# Mutating a nanobody against ribosomal protein uS11c

Target, small ribosomal subunit protein uS11c of flowering plants: MPKARWRIGPRRHRRRKSPRRIPRGIIHVQASFNNTIVTVTDVQGRVVSSSSGGICNFKGPRRGTPFAAQTTARDAISGVQGMQRAEVMIKGPGLGRDAALRAIRRSGIRLTCVRDVTPMPHNGCRPPKKRRV

Starting nanobody: QVQLVESGGGLVQPGGSLRLSCAASGSISSFIAIGWYRQAPGEQRESVASMVSGRILEYADSVKGRFTISRDNAKNTVALQMNSLKPEDTAVYYCHAERIRGRQYYDYWGQGTQVTVSS

In silico complex, binder last:
């Protein structure tokens, strides 16, 4: 009997065919303990493509796994055309952090830098008052 | 500079509902992420709900199924509908936004709105 579970499961609701050609961009990786989210923007910060463990049909805690992160990174990158160079901005301590980066490195996009952009509790808003030395 | 203003906090009984709103100066579509954090007395600030890349919704495990983040394009606001509230949800709730511009990363915080769940 055929195992013909010919099932293409693209639950990615943004699988459109209007990709933009972005020769240079920024790839933002948010790796929390419970999820990995990968976003591709142009150099102005406009979102071109994005994905997550949930979009890739991982459930619950599996969304934060290295395998989910790898899948998520590939899915986000697949939504962009012509990207040759990118900066990577990484945030968060989750297990998917390195796996997403590895998948990005294997994508053929030349990474010009990789930066940790963990938020600082300052600027744009009044920070909580703290005792300084 | 981006300003974020929260509203909708207050006192509510357990099991009740509140709707928080965050108004942004400037288009919400320019943020790579916008959402809600909370801080209870004596605790560290924690993420509650966020909208990433304008479409990806993420929730803390403790609020899944009870809280819903949504966007109102006409009002340029992001809202947090909080249902089935518990005393453990008592905290100051902060709007937080992130932007990438000119290859630089910026984040912004609102001033906070108090939510108290008590009988």
């Amino acid at each position: 009997m055929p195992k013909a579970r010919w099932r293409i499961g693209p639950r990615r609701h943004r699988r459109r065919k209007s990709p933009r050609r972005i020769p240079r961009g920024i790839i933002h990786v948010q790796a929390s303990f419970n999820n990995t989210i990968v976003t591709v923007t142009d150099v102005q910060g406009r979102v071109v493509s994005s994905s997550s463990g949930g979009i890739c049909n991982f459930k619950g805690p599996r969304r934060g796994t290295p395998f989910a992160a790898q899948t998520t990174a590939r899915d986000a990158i697949s939504g962009v055309q012509g990207m040759q160079r990118a900066e990577v901005m990484i945030k968060g301590p989750g297990l998917g952090r390195d796996a997403a980066l590895r998948a990005i490195r294997r994508s053929g996009i030349r990474l010009t830098c990789v930066r940790d952009v963990t938020p600082m509790p300052h600027n744009g808003c009044r920070p909580p008052k703290k005792r300084r030395v | 500079q981006v300003q974020l203003v929260e509203s909708g906090g207050g006192l509510v009984q357990p099991g009740g509902s509140l709707r928080l709103s965050c108004a942004a100066s400037g288009s919400i579509s320019s943020f790579i992420a916008i959402g809600w954090y909370r801080q209870a007395p004596g605790e560290q600030r924690e993420s509650v709900a966020s909208m990433v890349s304008g479409r990806i919704l993420e929730y803390a495990d403790s609020v899944k199924g009870r809280f819903t983040i949504s966007r109102d394009n006409a009002k340029n606001t992001v809202a947090l509908q909080m249902n089935s509230l518990k005393p453990e949800d008592t905290a100051v709730y902060y709007c937080h936004a992130e932007r990438i511009r000119g290859r630089q990363y910026y984040d912004y915080w609102g001033q906070g709105t108090q939510v108290t769940v008590s009988s």

Numbering runs sequentially along each chain. The site lies mainly on target strands carrying I26, H28, I37, T39 and M89, bordered by loops around V43 and P119. All three CDRs touch it. Structures and binding changes come from computation, with nothing measured in the lab. Each trial mutates the best binder so far, called the parent.

## R103Y

The R103Y variant is predicted to bind less strongly than the parent. In CDR3, R103 forms a salt bridge with target E87 and a backbone hydrogen bond to target R115. With tyrosine, no reliable pose emerges; either the lost charge or the bulky ring could be responsible.

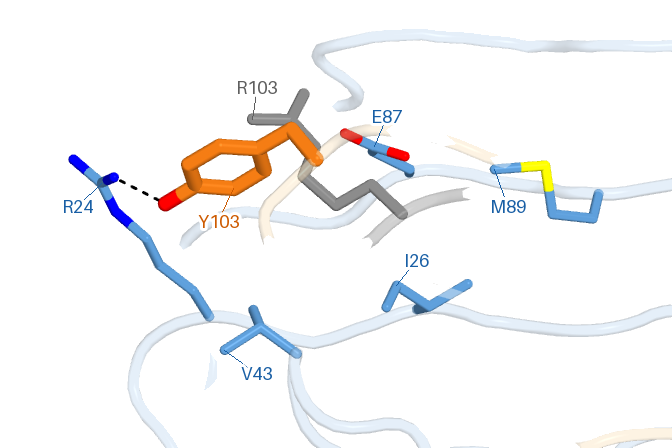
R103Y near target I26, E87 and M89, with the old side chain gray, the new one orange and target residues blue. In every panel, a dashed line is a polar contact in that particular model; only those that persist from model to model count as bonds in the text.

## Y108L

With Y108L, modelled binding gets worse. This CDR3 tyrosine has no consistent target contact, yet the leucine variant's placement is uncertain. The contacts do not explain why.

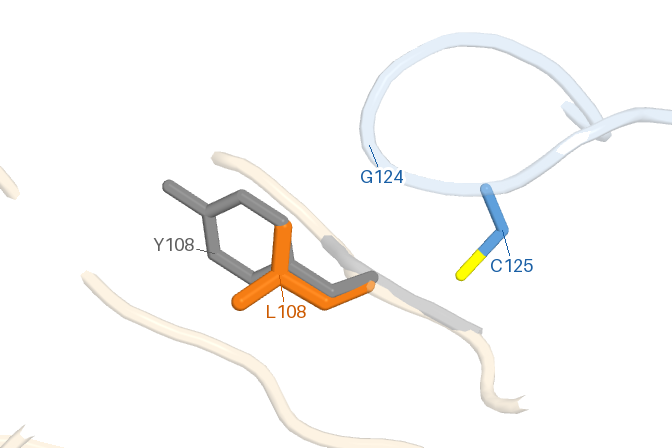
Y108L laid onto the parent's pose, near target G124 and C125.

## G102P

In the prediction, G102P performs better than the parent. Glycine only grazes target V43, whereas proline rests against both I26 and V43. Its ring plausibly covers this hydrophobic patch while stiffening CDR3.

Binder R101 also gains a hydrogen bond to the target's Q44 backbone, binder S53 switches its hydrogen bond from target T39 to S50, and the R103 salt bridge disappears. G102P is carried forward.

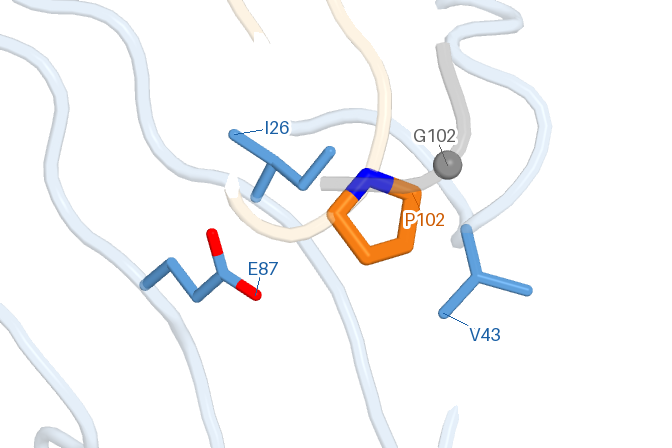
G102P near target I26, V43 and E87, with the old binder laid onto the new pose.

## S53V

What S53V produces is much weaker predicted binding. In CDR2, S53 sits against target T39 and V47 and hydrogen-bonds to target S50. Valine leaves no dependable pose, perhaps because it replaces the hydroxyl with a branched, nonpolar group.

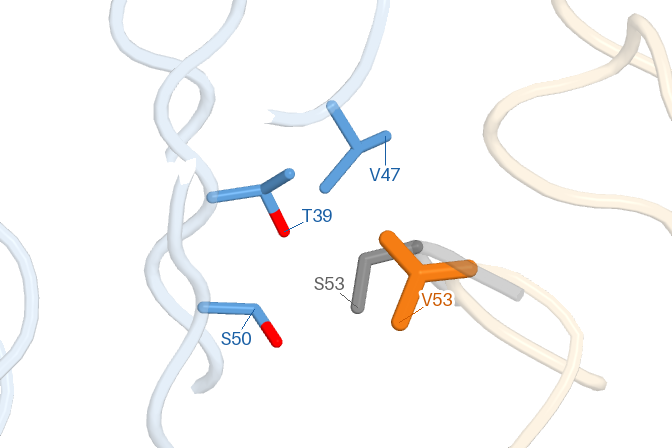
S53V beside target T39, V47 and S50.

## I32R

If we introduce I32R, we see far looser modelled binding. This CDR1 isoleucine lies against target H28 and T39, and the arginine variant finds no convincing position. A long, charged side chain probably fits poorly where a compact hydrophobic one covers the strands.

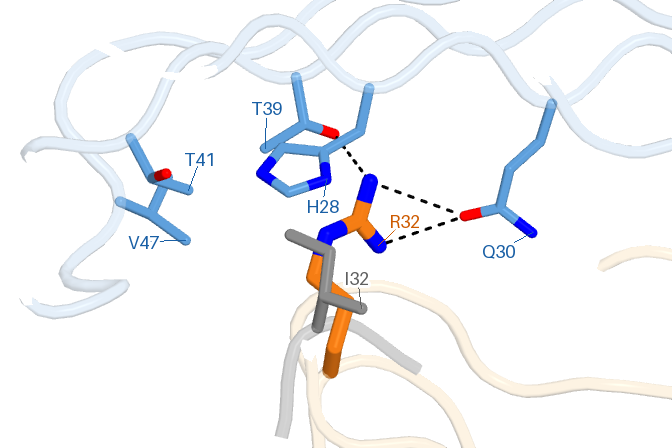
I32R near target H28, Q30 and T39.

## E58I

The prediction says E58I likely diminishes binding sharply. In CDR2, E58 touches target N35 and I37 and hydrogen-bonds to N35. Isoleucine cannot make that side-chain bond, which may be why the pose becomes uncertain despite a hydrophobic neighbour in I37.

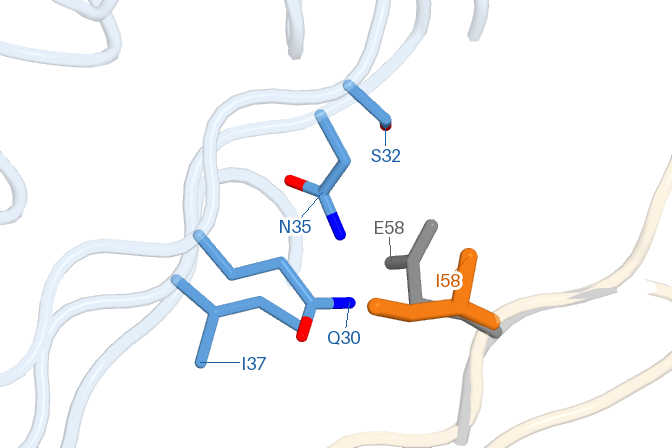
E58I laid onto the parent's pose, near target N35 and I37.

## D107P

The D107P variant is expected to bind less strongly than the parent. In CDR3, D107 just brushes target P119, and proline yields no reliable pose. Its ring may restrict the backbone awkwardly here, although the contacts cannot confirm this.

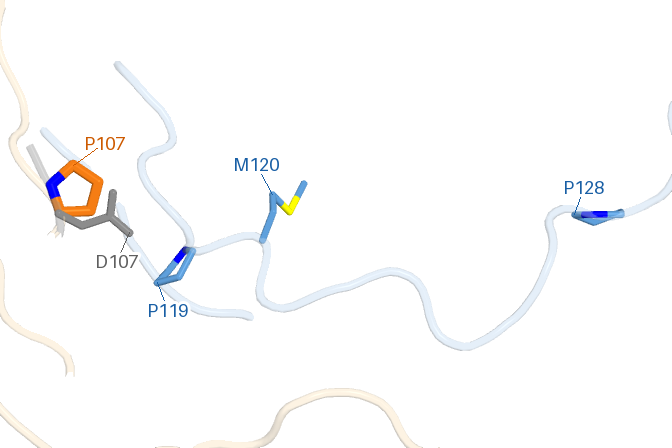
D107P near target P119, M120 and P128.

## P102Y

With P102Y, predicted binding gets worse. Tyrosine gives up proline's packing on target I26 and V43, instead touching Q44 and making a backbone hydrogen bond with V43. Binder R101 loses its hold on Q44, while the R103 salt bridge to target E87 returns. Compact coverage of the hydrophobic patch seems more valuable than these gains.

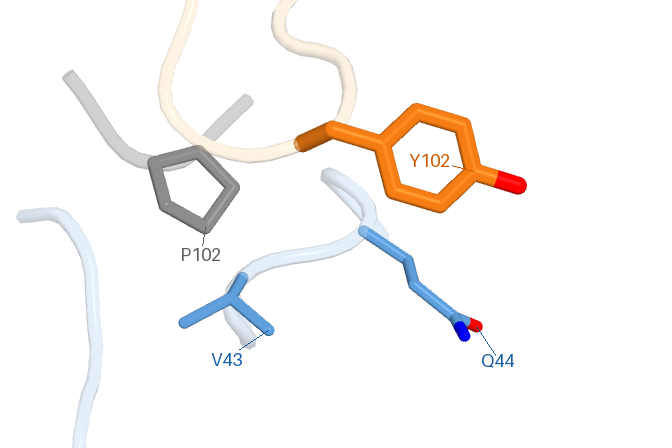
P102Y near target V43 and Q44, with the old binder laid onto the new pose.

## D107M

As modelled, D107M performs far better than the parent. Where aspartate scarcely reaches target P119, methionine packs against it. A long, flexible, nonpolar side chain plausibly suits that ring, without the backbone restriction of D107P.

Binder Y105 also gains a hydrogen bond to target H28, and binder S53 moves its hydrogen bond from target S50 back to T39. D107M joins G102P in the parent.

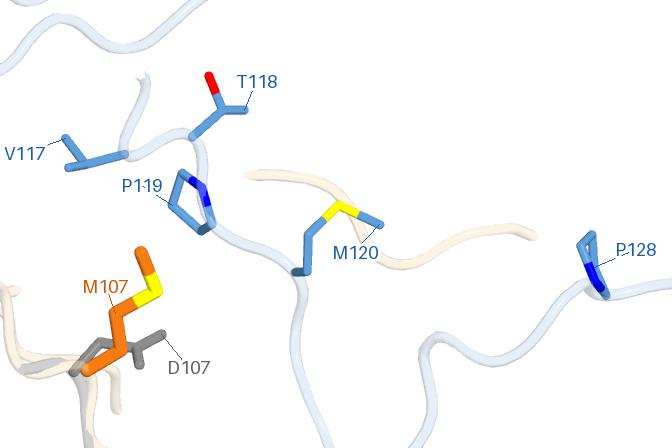
D107M near target V117, P119 and M120.

## S53I

What S53I produces is much weaker computed binding. Serine hydrogen-bonds to target T39 and touches V47, while isoleucine keeps no consistent contact. Binder R55 also loses its bond to the target's S50 backbone. Together with S53V, this suggests the position needs a small side chain, a hydroxyl, or both.

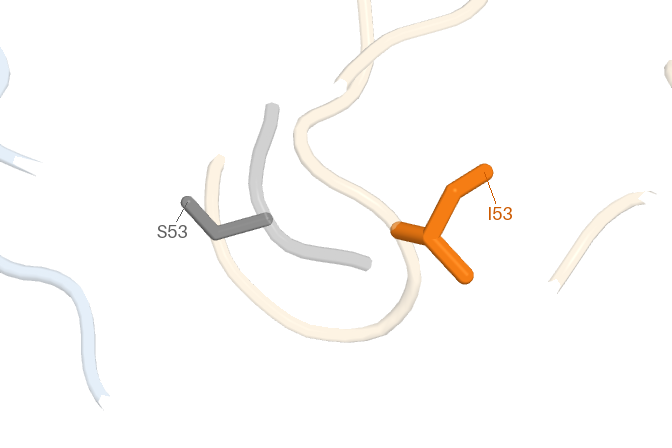
S53I with the old binder laid onto the new pose and no target residue close enough to draw.

## R55T

If we introduce R55T, we see looser predicted binding. In this parent, CDR2's R55 hydrogen-bonds to target S50, including its backbone. Threonine only skims that residue; although polar, it is probably too short to replace arginine.

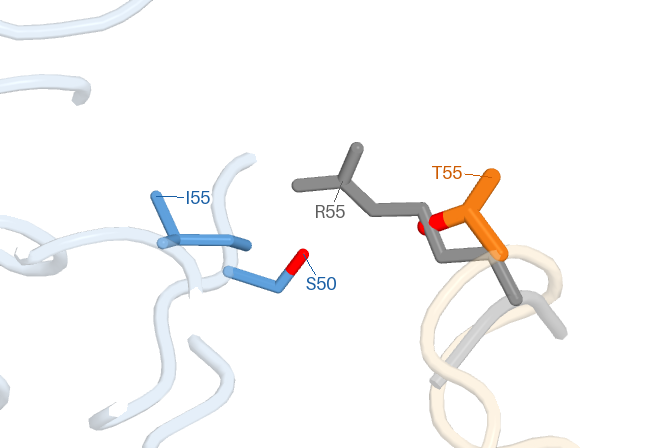
R55T near target S50 and I55.

## I100L

The prediction says I100L likely reduces binding greatly. In CDR3, I100 nestles against target I26, H28 and M89, whereas the leucine variant has no trustworthy pose. These side chains are isomers, so the position of the branch probably matters as well as hydrophobicity.

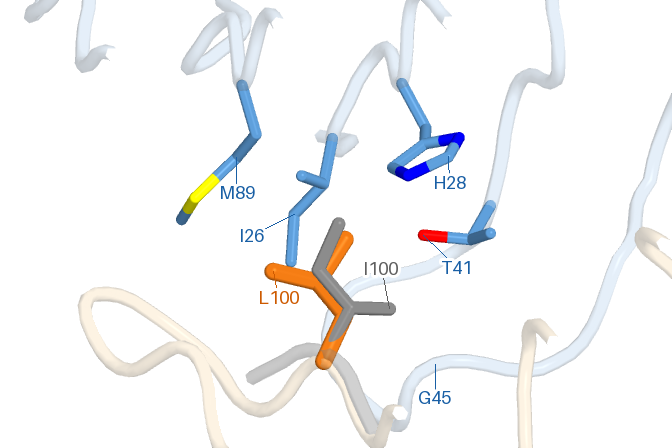
I100L laid onto the parent's pose, near target I26, H28 and M89.

## R103S

The R103S variant is predicted to bind about as strongly as the parent. R103 now makes backbone hydrogen bonds to target E87 and R115; serine keeps these and adds its own bond to E87. The charge appears dispensable here, so R103Y may have suffered from bulk, though it had a different parent. The parent keeps R103.

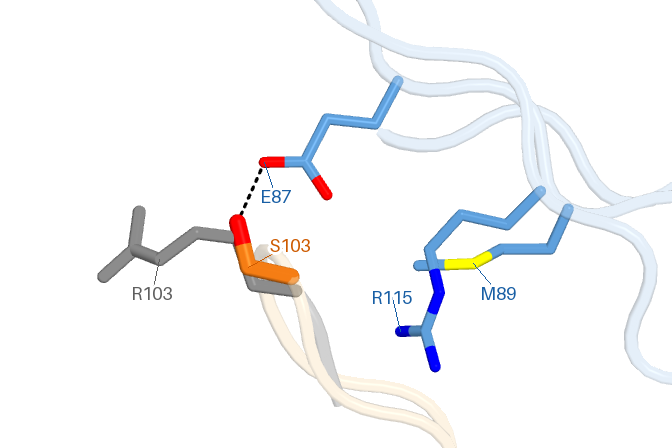
R103S near target E87, M89 and R115.

## S50N

With S50N, modelled binding stays roughly where it was. The binder's S50, in CDR2, makes only glancing contact with target Q30, and asparagine makes none consistently. Little seems to be at stake, and the mutation is not kept.

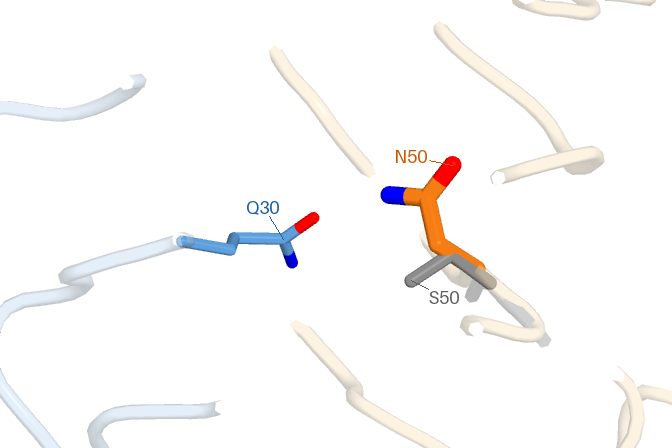
Binder S50N near target Q30.

## I56V

In the prediction, I56V performs far worse than the parent. In CDR2, I56 fits against target I37, S52 and I55. Valine is just one carbon smaller, yet its variant cannot be placed reliably, suggesting that this patch needs isoleucine's full reach.

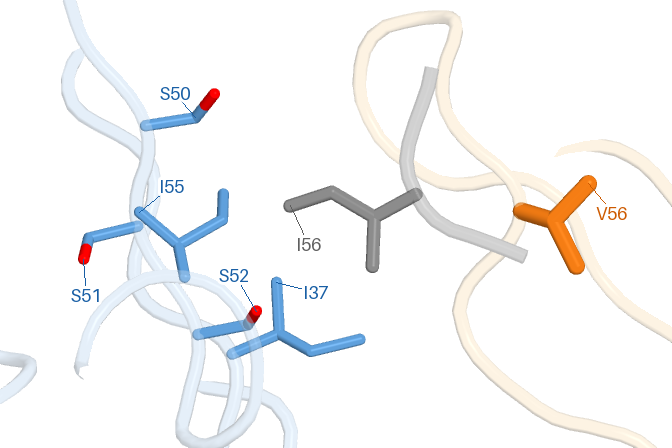
I56V laid onto the parent's pose, near target I37, S52 and I55.

## The final design

The best design carries G102P and D107M. It is predicted to bind far better than the starting nanobody, with moderate confidence in the modelled interface.

Final sequence: QVQLVESGGGLVQPGGSLRLSCAASGSISSFIAIGWYRQAPGEQRESVASMVSGRILEYADSVKGRFTISRDNAKNTVALQMNSLKPEDTAVYYCHAERIRPRQYYMYWGQGTQVTVSS

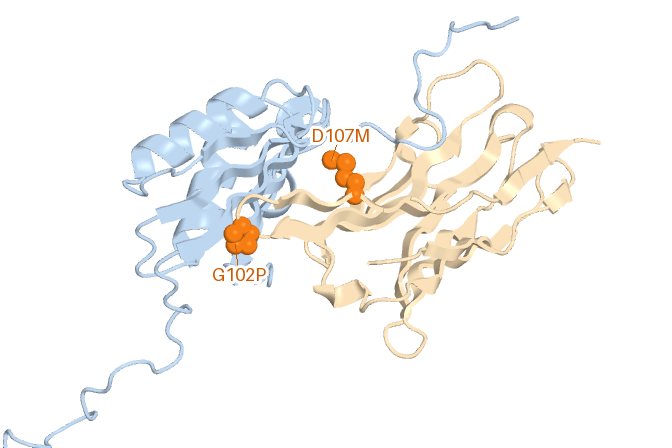
The final complex, with the target pale blue, the binder pale orange and the side chains changed by G102P and D107M as orange spheres.

## What this target wants

The predictions favor closely fitted nonpolar side chains: binder I32 on target H28 and T39, I56 on I37 and I55, and I100 on I26, H28 and M89. In CDR3 they also favor a compact proline at 102 against target I26 and V43, and a flexible methionine at 107 against target P119.

Among polar contacts, they favor binder S53 beside target T39, the long R55 reaching target S50, and E58 bonding to target N35. Binder position 103 appears to work through its backbone and accepts arginine or serine, while position 50 tolerates serine or asparagine.

On the binder, the predictions argue against branched hydrophobic residues at 53 and 58, arginine at 32, threonine at 55, tyrosine at 102 or 103, and proline at 107. Even the conservative I56V and I100L are costly, and Y108 appears worth keeping despite lacking a consistent contact.